The target was a RelE/ParE family toxin from a type II toxin-antitoxin system of Verrucomicrobiota, possibly a single domain of the protein. Its binding site combined a helical face bearing aromatic side chains with neighbouring strands and loops rich in glycine and arginine.

Target sequence: MKRKPSISGRAEADLTNQYRWYLDNAGEAVAERFLAEFDATVERLAQVPELGRRRRFRDPELTGLRSVAVRGRFGAHLIFYRASEAEVSIERVMHGSRDLPQRLREAPEGYPPHD

Starting design, an 80-residue helical minibinder: MTREEAERIVSLLNDYEYLETYRKMNVEELRERIALLAEALKFLIETGADEDEIRLVKSVIEFAELILPVVIEEERRRRQ

Here is the predicted structure of the unmutated complex.
Amino acid sequence: MKRKPSISGRAEADLTNQYRWYLDNAGEAVAERFLAEFDATVERLAQVPELGRRRRFRDPELTGLRSVAVRGRFGAHLIFYRASEAEVSIERVMHGSRDLPQRLREAPEGYPPHD
Amino acid sequence: MTREEAERIVSLLNDYEYLETYRKMNVEELRERIALLAEALKFLIETGADEDEIRLVKSVIEFAELILPVVIEEERRRRQ
């Protein structure tokens, strides 16, 4: 049974920042492929929500979080999400780092957006 | 490769800035970095390093290889 995906405001900012970076630094073809692979990965999560690794961070704000790498050649980008019976909630989209718990607590650049 | 060298290379991934750094390298620098990361990856695997570190290094190599054609093309255009 397929869960309903949703994307948080922070994850939307993460995604927008990453798309913009690729657009500016790698060209439109790479930027569009990144979005396509991201969408395909989220669609997979809607079908198989336990696909991603359970992350066991000590920070209580990060409890229940799972991660999966974006498909294709974009595996440096991790989708952090939570799943319930009814939905899959995309919480963040971030590069891997040795300092992930700290990075996950930090707001994305430009979030919340300015008026 | 020594443990100290491998740790130094992996520590460059702490600051989350490898996206910005690799894009600004020339072709020779980026190729050398990919080779260095591959060597570090081999060392980490052979010594039974943490699975998260291994995954991180693998993913950064993958990213660098994604960027390499862009850096090659930019260098070619700049020289013409």

All structures and outcomes described here were computed, and none was measured. Each step made one mutation in the best design so far, and only mutations predicted to improve binding were carried forward.

## Step 1: Asn14→Trp

Binder Asn14, in helix 1, lay against target Arg98 and hydrogen-bonded through its backbone to target Ser97 and Arg103. Compared with the starting design, the binder carrying Asn14→Trp showed essentially no change in predicted affinity and was set aside. The indole rested on target Ser97 and Arg98, perhaps offsetting the contacts that binder Glu7 and Val10 lost with that arginine.

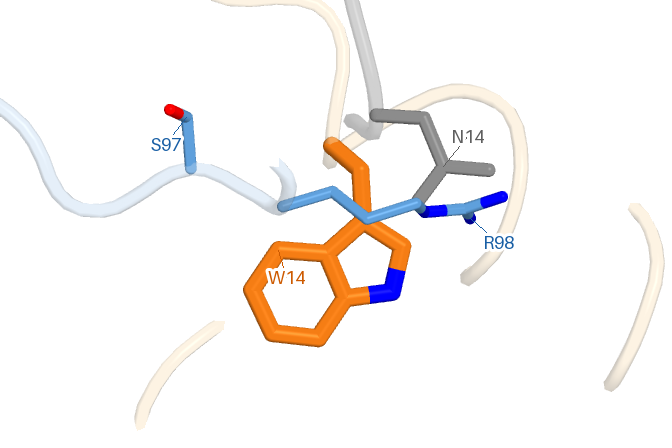
Asn14→Trp beside target Ser97 and Arg98, overlaid in the new pose, with the old side chain gray, the new one orange and target residues blue. Throughout, dashed lines are the polar contacts of just the one model drawn; the discussion ignores those that don't recur across predictions.

## Step 2: Phe63→Tyr

Binder Phe63, in helix 4, packed against target Trp21. For Phe63→Tyr, predicted binding was lower. The variant could not be placed reliably on the target, but the added hydroxyl may have been costly to bury in a nonpolar contact.

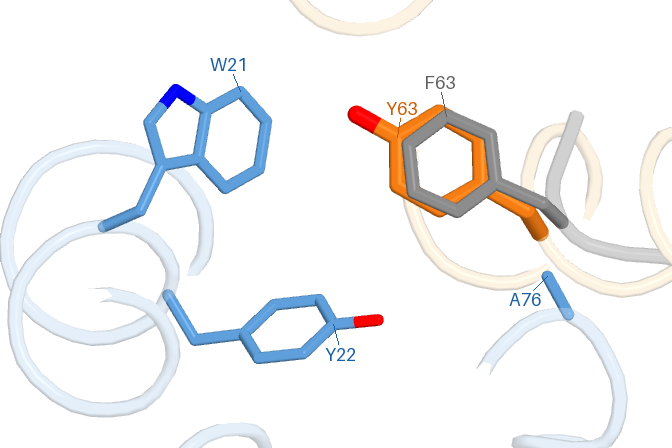
Phe63→Tyr with target Trp21, Tyr22 and Ala76.

## Step 3: Leu19→Asn

Binder Leu19, in helix 2, sat against target Trp21 and His95. For the Leu19→Asn variant, computed affinity declined sharply. No dependable bound structure emerged. A short, polar amide was probably a poor substitute for leucine's hydrocarbon surface against the two rings.

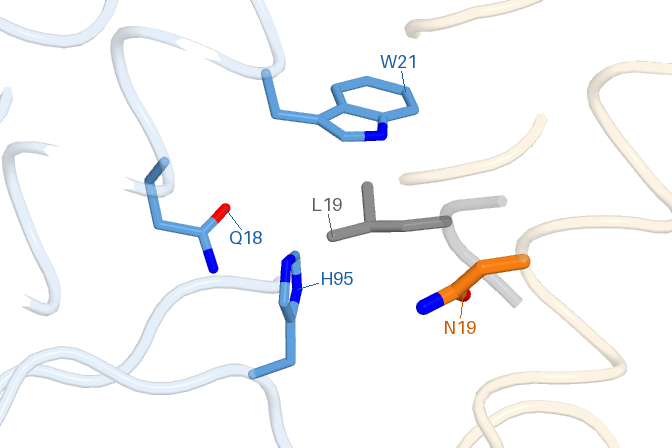
Leu19→Asn overlaid on the earlier pose, with target Gln18, Trp21 and His95.

## Step 4: Glu7→Ala

Binder Glu7, in helix 1, formed a salt bridge with target Arg98. Relative to the best design so far, Glu7→Ala made a poorer binder in the prediction. Its placement was uncertain. Removing the negative charge may have mattered, although the same bridge had disappeared in step 1 without a net cost.

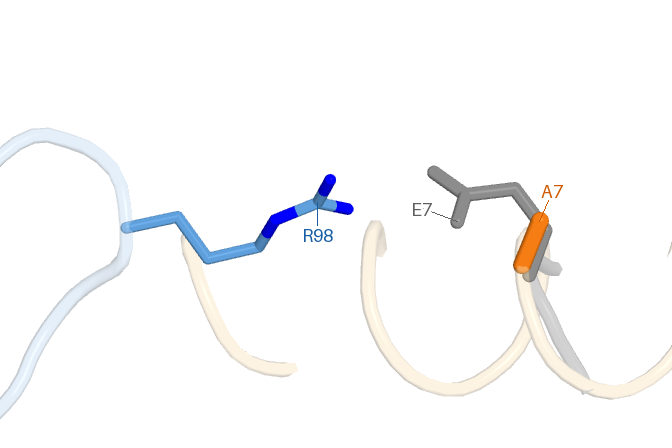
Glu7→Ala overlaid on the earlier pose, with target Arg98.

## Step 5: Arg23→Gln

Binder Arg23, in helix 2, lay along target Trp21 and Asn25 and hydrogen-bonded to the latter's backbone. According to the model, Arg23→Gln likely diminished binding greatly. The complex was not predicted with confidence. Glutamine can also donate hydrogen bonds, so arginine's reach or charge may have been the missing feature.

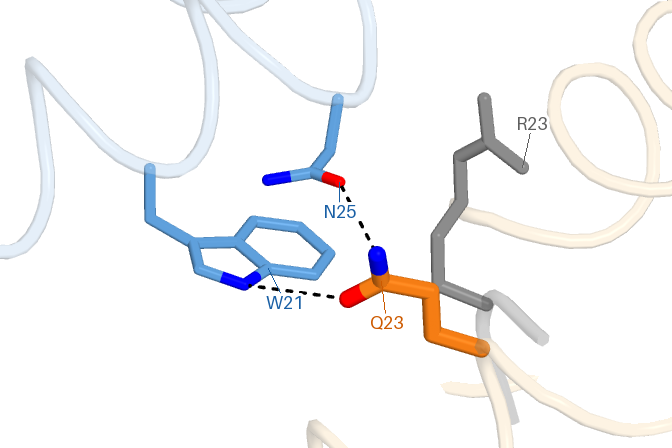
Arg23→Gln with target Trp21 and Asn25.

## Step 6: Glu7→Trp

Binder Glu7, the salt-bridge partner of target Arg98, was next replaced with a large aromatic residue. Compared with the best design so far, the binder carrying Glu7→Trp showed a loss of predicted affinity. It had no well-defined bound position. Since small and large uncharged residues both fared worse, the acid itself was probably useful near this positively charged part of the target.

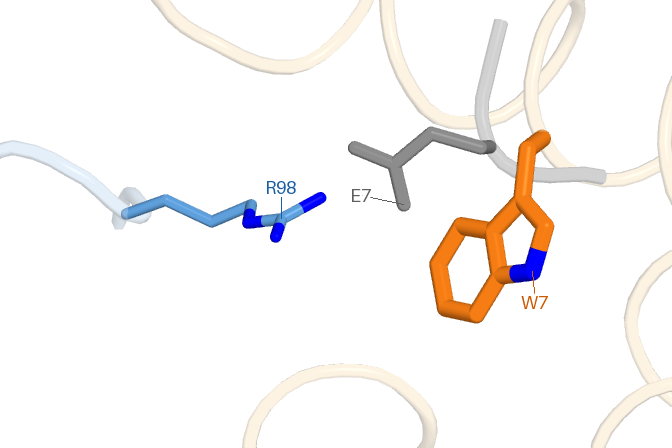
Glu7→Trp with target Arg98.

## Step 7: Val70→Leu

Binder Val70, in helix 4, contacted target Ala26. For Val70→Leu, predicted binding was much higher, and the mutation was carried forward.

Leu70 only grazed target Val30, but the binder shifted on the target. The side chain of binder Asn14 gained hydrogen bonds to target Ser97 and to the backbone of Ser97 and Arg98, while binder Glu7 and Val10 lost contact with that arginine. Leucine's own contact hardly explained so large a gain. It may have arisen from the new seating, or from leucine's greater preference for helices.

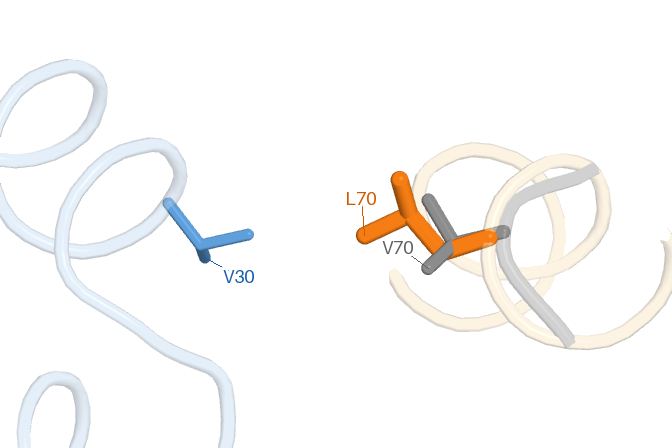
Val70→Leu near target Val30, with the old binder overlaid on the new pose.

## Step 8: Leu19→Gln

In the Leu70 design, binder Leu19 packed against target Trp21 and Tyr22. For the Leu19→Gln variant, modelled affinity declined steeply. Gln19 hydrogen-bonded to target Gln18 and His95 and still touched Trp21, but the binder moved and its Asn14 lost the newly gained bonds. Together with the asparagine result, this suggested that position 19 needed a nonpolar side chain, even with polar partners within reach.

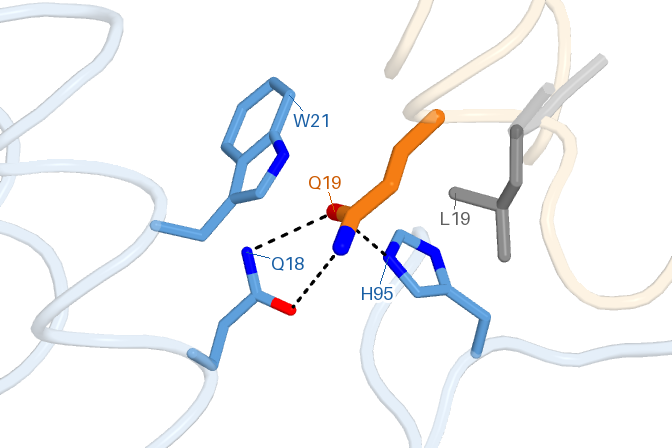
Leu19→Gln with target Gln18, Trp21 and His95, overlaid in the new pose.

## Step 9: Leu66→Val

Binder Leu66, in helix 4, nestled against target Arg33, Arg73 and Phe74. Relative to the best design so far, Leu66→Val was predicted to make a much poorer binder. Valine touched target Val30 and Arg73 but no longer reached Arg33 or Phe74. The shorter, β-branched side chain probably filled this space less well, and it is also less suited to a helix.

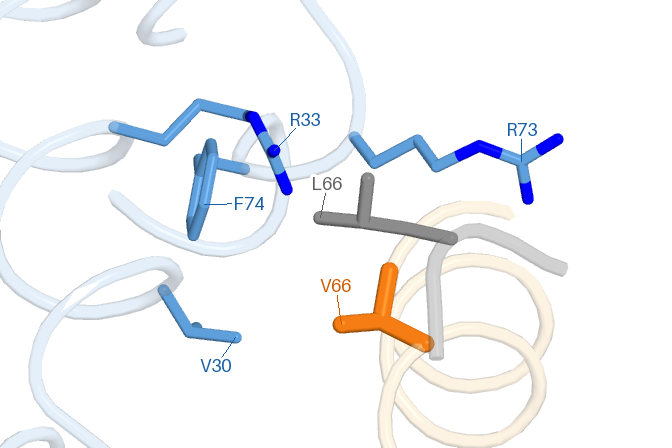
Leu66→Val with target Val30, Arg33, Arg73 and Phe74.

## Step 10: Leu70→Trp

Binder Leu70 made only marginal contact with target Val30. The model indicated that Leu70→Trp likely weakened binding severely. The indole lay on target Asn25 and Ala26, and the pose shifted. Binder Glu7 regained its salt bridge, but binder Asn14 exchanged its hydrogen-bond network for a bond to target Arg98. The bulky ring may have displaced the binder from the seating that leucine allowed.

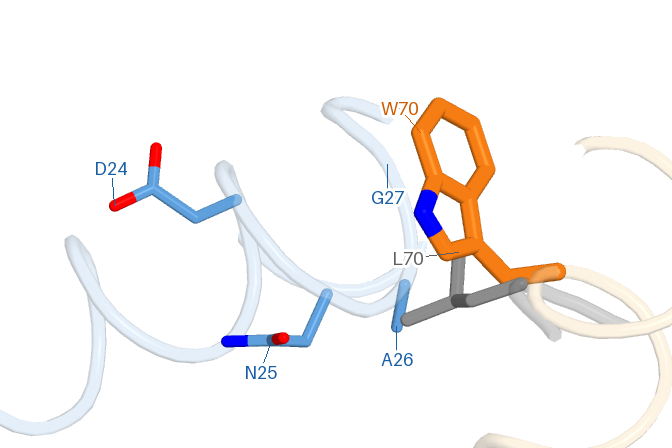
Leu70→Trp with target Asp24 through Gly27, overlaid in the new pose.

## Step 11: Tyr18→Gln

Binder Tyr18, in helix 2, both packed against and hydrogen-bonded to target His95. Compared with the best design so far, the binder carrying Tyr18→Gln lost predicted affinity. Gln18 made no consistent contact with the target, and binder Leu19 parted from target Tyr22. Contacts gained along helix 1 apparently did not make up for the missing aromatic ring.

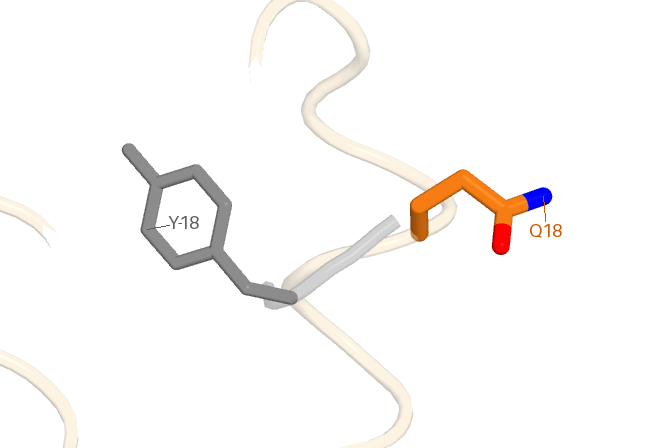
Tyr18→Gln, with the old binder overlaid on the new pose.

## Step 12: Asn14→Ser

Binder Asn14 hydrogen-bonded to the target's Ser97 side chain and to the backbone of Ser97 and Arg98. For Asn14→Ser, computed binding was much lower. No reliable pose was obtained, but serine was probably too short to reproduce the amide's network. Tryptophan had been tolerated here in the starting design, before that network formed, suggesting that the value of asparagine depended on the pose.

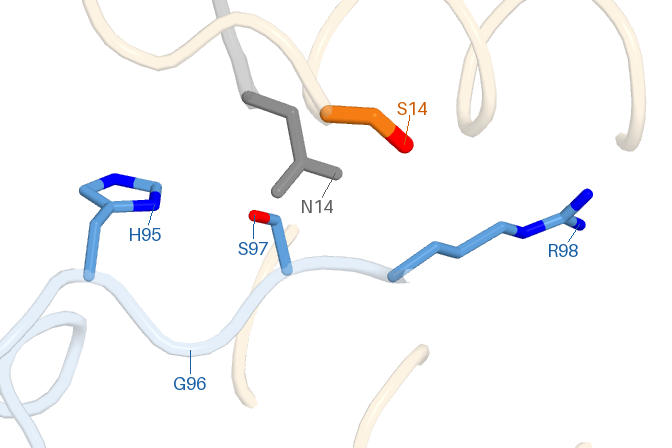
Asn14→Ser with target His95, Gly96, Ser97 and Arg98.

## Step 13: Arg55→Lys

Binder Arg55, in helix 4, hydrogen-bonded to the backbone of target Gly75, Ala76 and Gly96 and leaned on target Leu78. For the Arg55→Lys variant, predicted affinity fell sharply. The bound arrangement was uncertain. Because lysine kept the charge, the likely loss was the flat guanidinium group, which can bond to several backbone carbonyls at once.

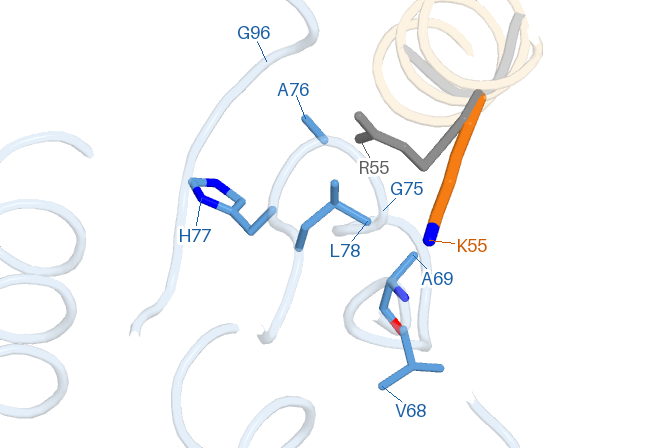
Arg55→Lys overlaid on the earlier pose, with target residues including Gly75, Ala76, Leu78 and Gly96.

## Step 14: Glu53→Leu

Binder Glu53, in helix 4, only brushed target Ser97. Relative to the best design so far, Glu53→Leu gave a far poorer binder in the model. The variant could not be positioned with confidence, and the slight original contact did not explain the loss. A negative charge may have been useful near the target's arginines even without a direct salt bridge.

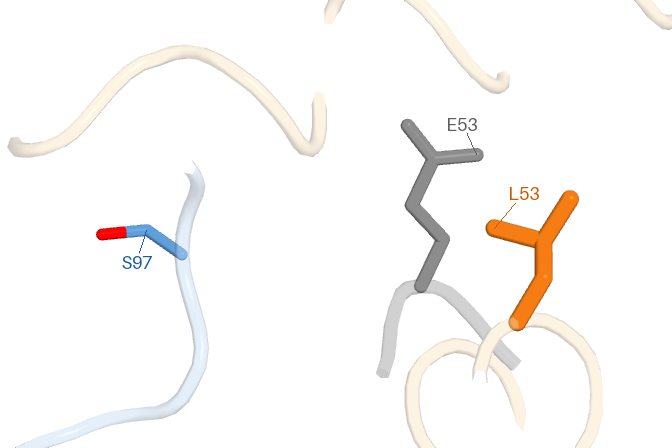
Glu53→Leu with target Ser97.

## Step 15: Arg23→His

In the Leu70 design, binder Arg23 lightly touched target Asn25 and Ala26. By the model's account, Arg23→His likely diminished binding substantially. His23 packed against and hydrogen-bonded to target Asn25, while binder Asp15, Tyr18 and Leu19 each lost an interaction and other residues gained some. These mixed changes gave no clear cause, although both replacements at position 23 pointed to a need for arginine's length or charge.

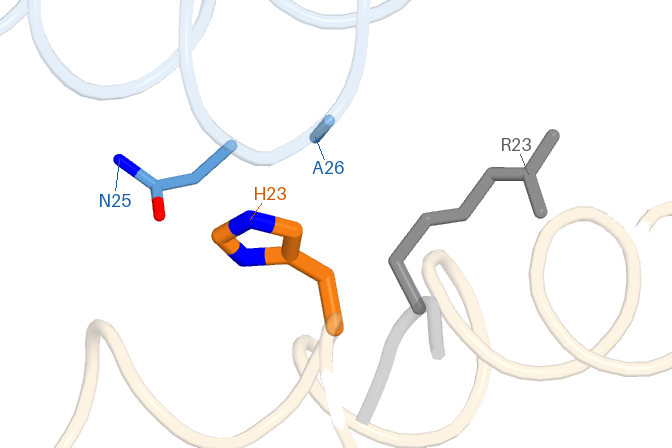
Arg23→His with target Asn25 and Ala26.

## Step 16: Glu53→Asp

Binder Glu53, in glancing contact with target Ser97, was shortened by one methylene group. Compared with the best design so far, the binder carrying Glu53→Asp showed a gain in predicted affinity, and the mutation was kept.

Asp53 hydrogen-bonded to target Ser97 and formed a salt bridge with target Arg98. Binder Glu7 and Val10 returned to that arginine, although binder Asp15 left it and binder Tyr18 lost its hydrogen bond to target His95. The shorter side chain probably held the carboxylate at a better distance from the loop.

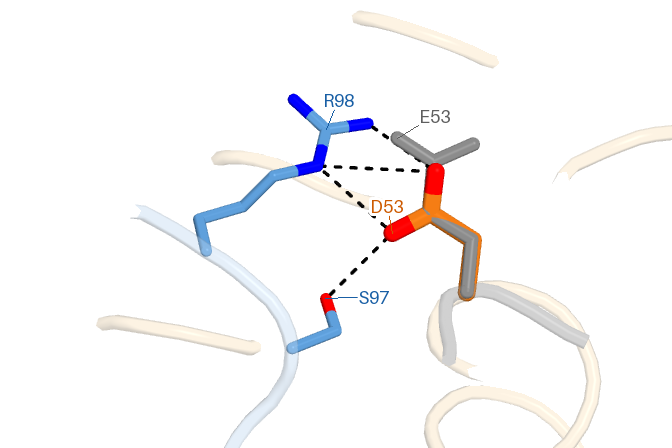
Glu53→Asp with target Ser97 and Arg98.

## Step 17: Leu66→Lys

In the design carrying Asp53 and Leu70, binder Leu66 rested against target Arg73. For Leu66→Lys, predicted binding was far lower. The model offered no trustworthy pose. Lysine would have brought a positive charge close to target arginines, and this result, like that for valine, suggested a preference for a nonpolar side chain of leucine's size.

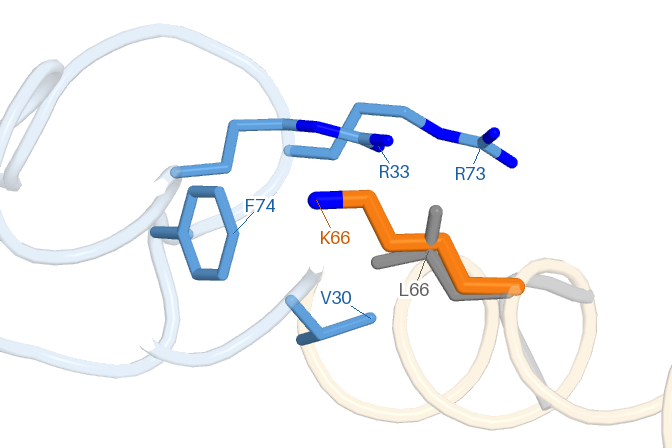
Leu66→Lys overlaid on the earlier pose, with target Val30, Arg33, Arg73 and Phe74.

## Step 18: Asp53→Tyr

Binder Asp53 engaged both Ser97 and Arg98 of the target. For the Asp53→Tyr variant, computed affinity declined greatly. The binding geometry remained unresolved. Tyrosine removed the charge and added bulk, and as with leucine here, the simplest reading was that the position needed an acid.

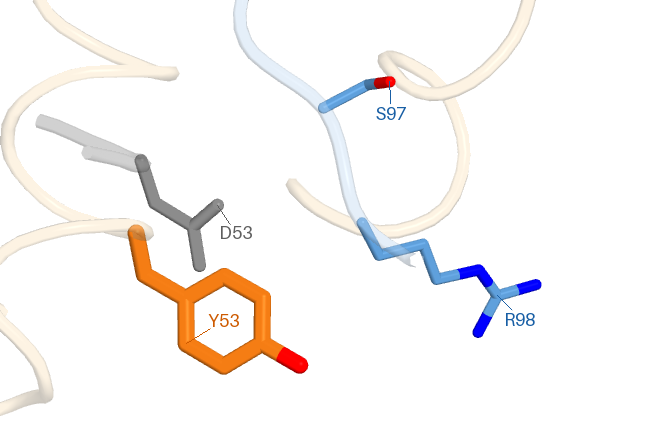
Asp53→Tyr with target Ser97 and Arg98.

## The best design and the target's preferences

The best design overall was Glu53→Asp/Val70→Leu. It was predicted to bind much better than the starting design, and its interface was modelled with confidence.

Final sequence: MTREEAERIVSLLNDYEYLETYRKMNVEELRERIALLAEALKFLIETGADEDDIRLVKSVIEFAELILPLVIEEERRRRQ

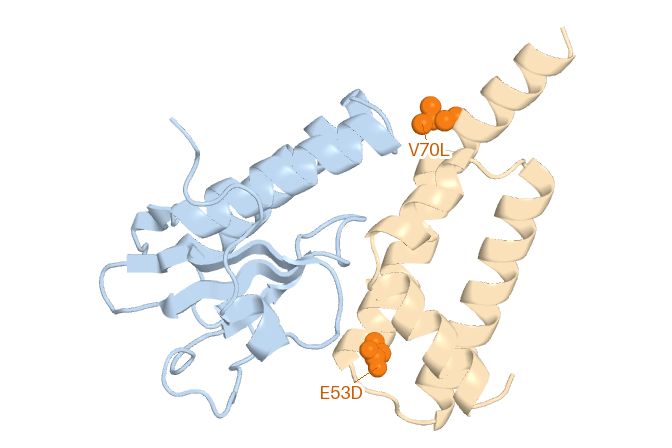
The final complex, with the target pale blue, the binder pale orange and the side chains from Glu53→Asp/Val70→Leu as orange spheres.

At the target's Gly96–Arg98 loop, the predictions favored precisely sized polar groups on the binder: an amide at position 14, a short acid at 53, and arginine at 55 to link this loop's backbone with that of target Gly75 and Ala76. Binder Glu7 added a salt bridge to target Arg98. Binder Glu51, Asp52 and Glu65 paired with other target arginines, although these positions were not varied.

Around the target's helical face, from Trp21 to Ala26, the predictions favored nonpolar binder residues Leu19, Phe63 and Leu70, flanked by the long, charged Arg23. Binder Leu66 was preferred beside target Arg73, and tyrosine was preferred to glutamine at binder position 18, although Tyr18 was not among the final contacts.

The changes to avoid, according to the predictions, were added polarity at binder positions 19 and 63, a shorter or positively charged residue at 66, a bulky ring at 70, and loss of the acid at 7 or 53. Even conservative replacements, such as serine at 14 or lysine at 55, were disfavored where a side chain held several hydrogen bonds to the target.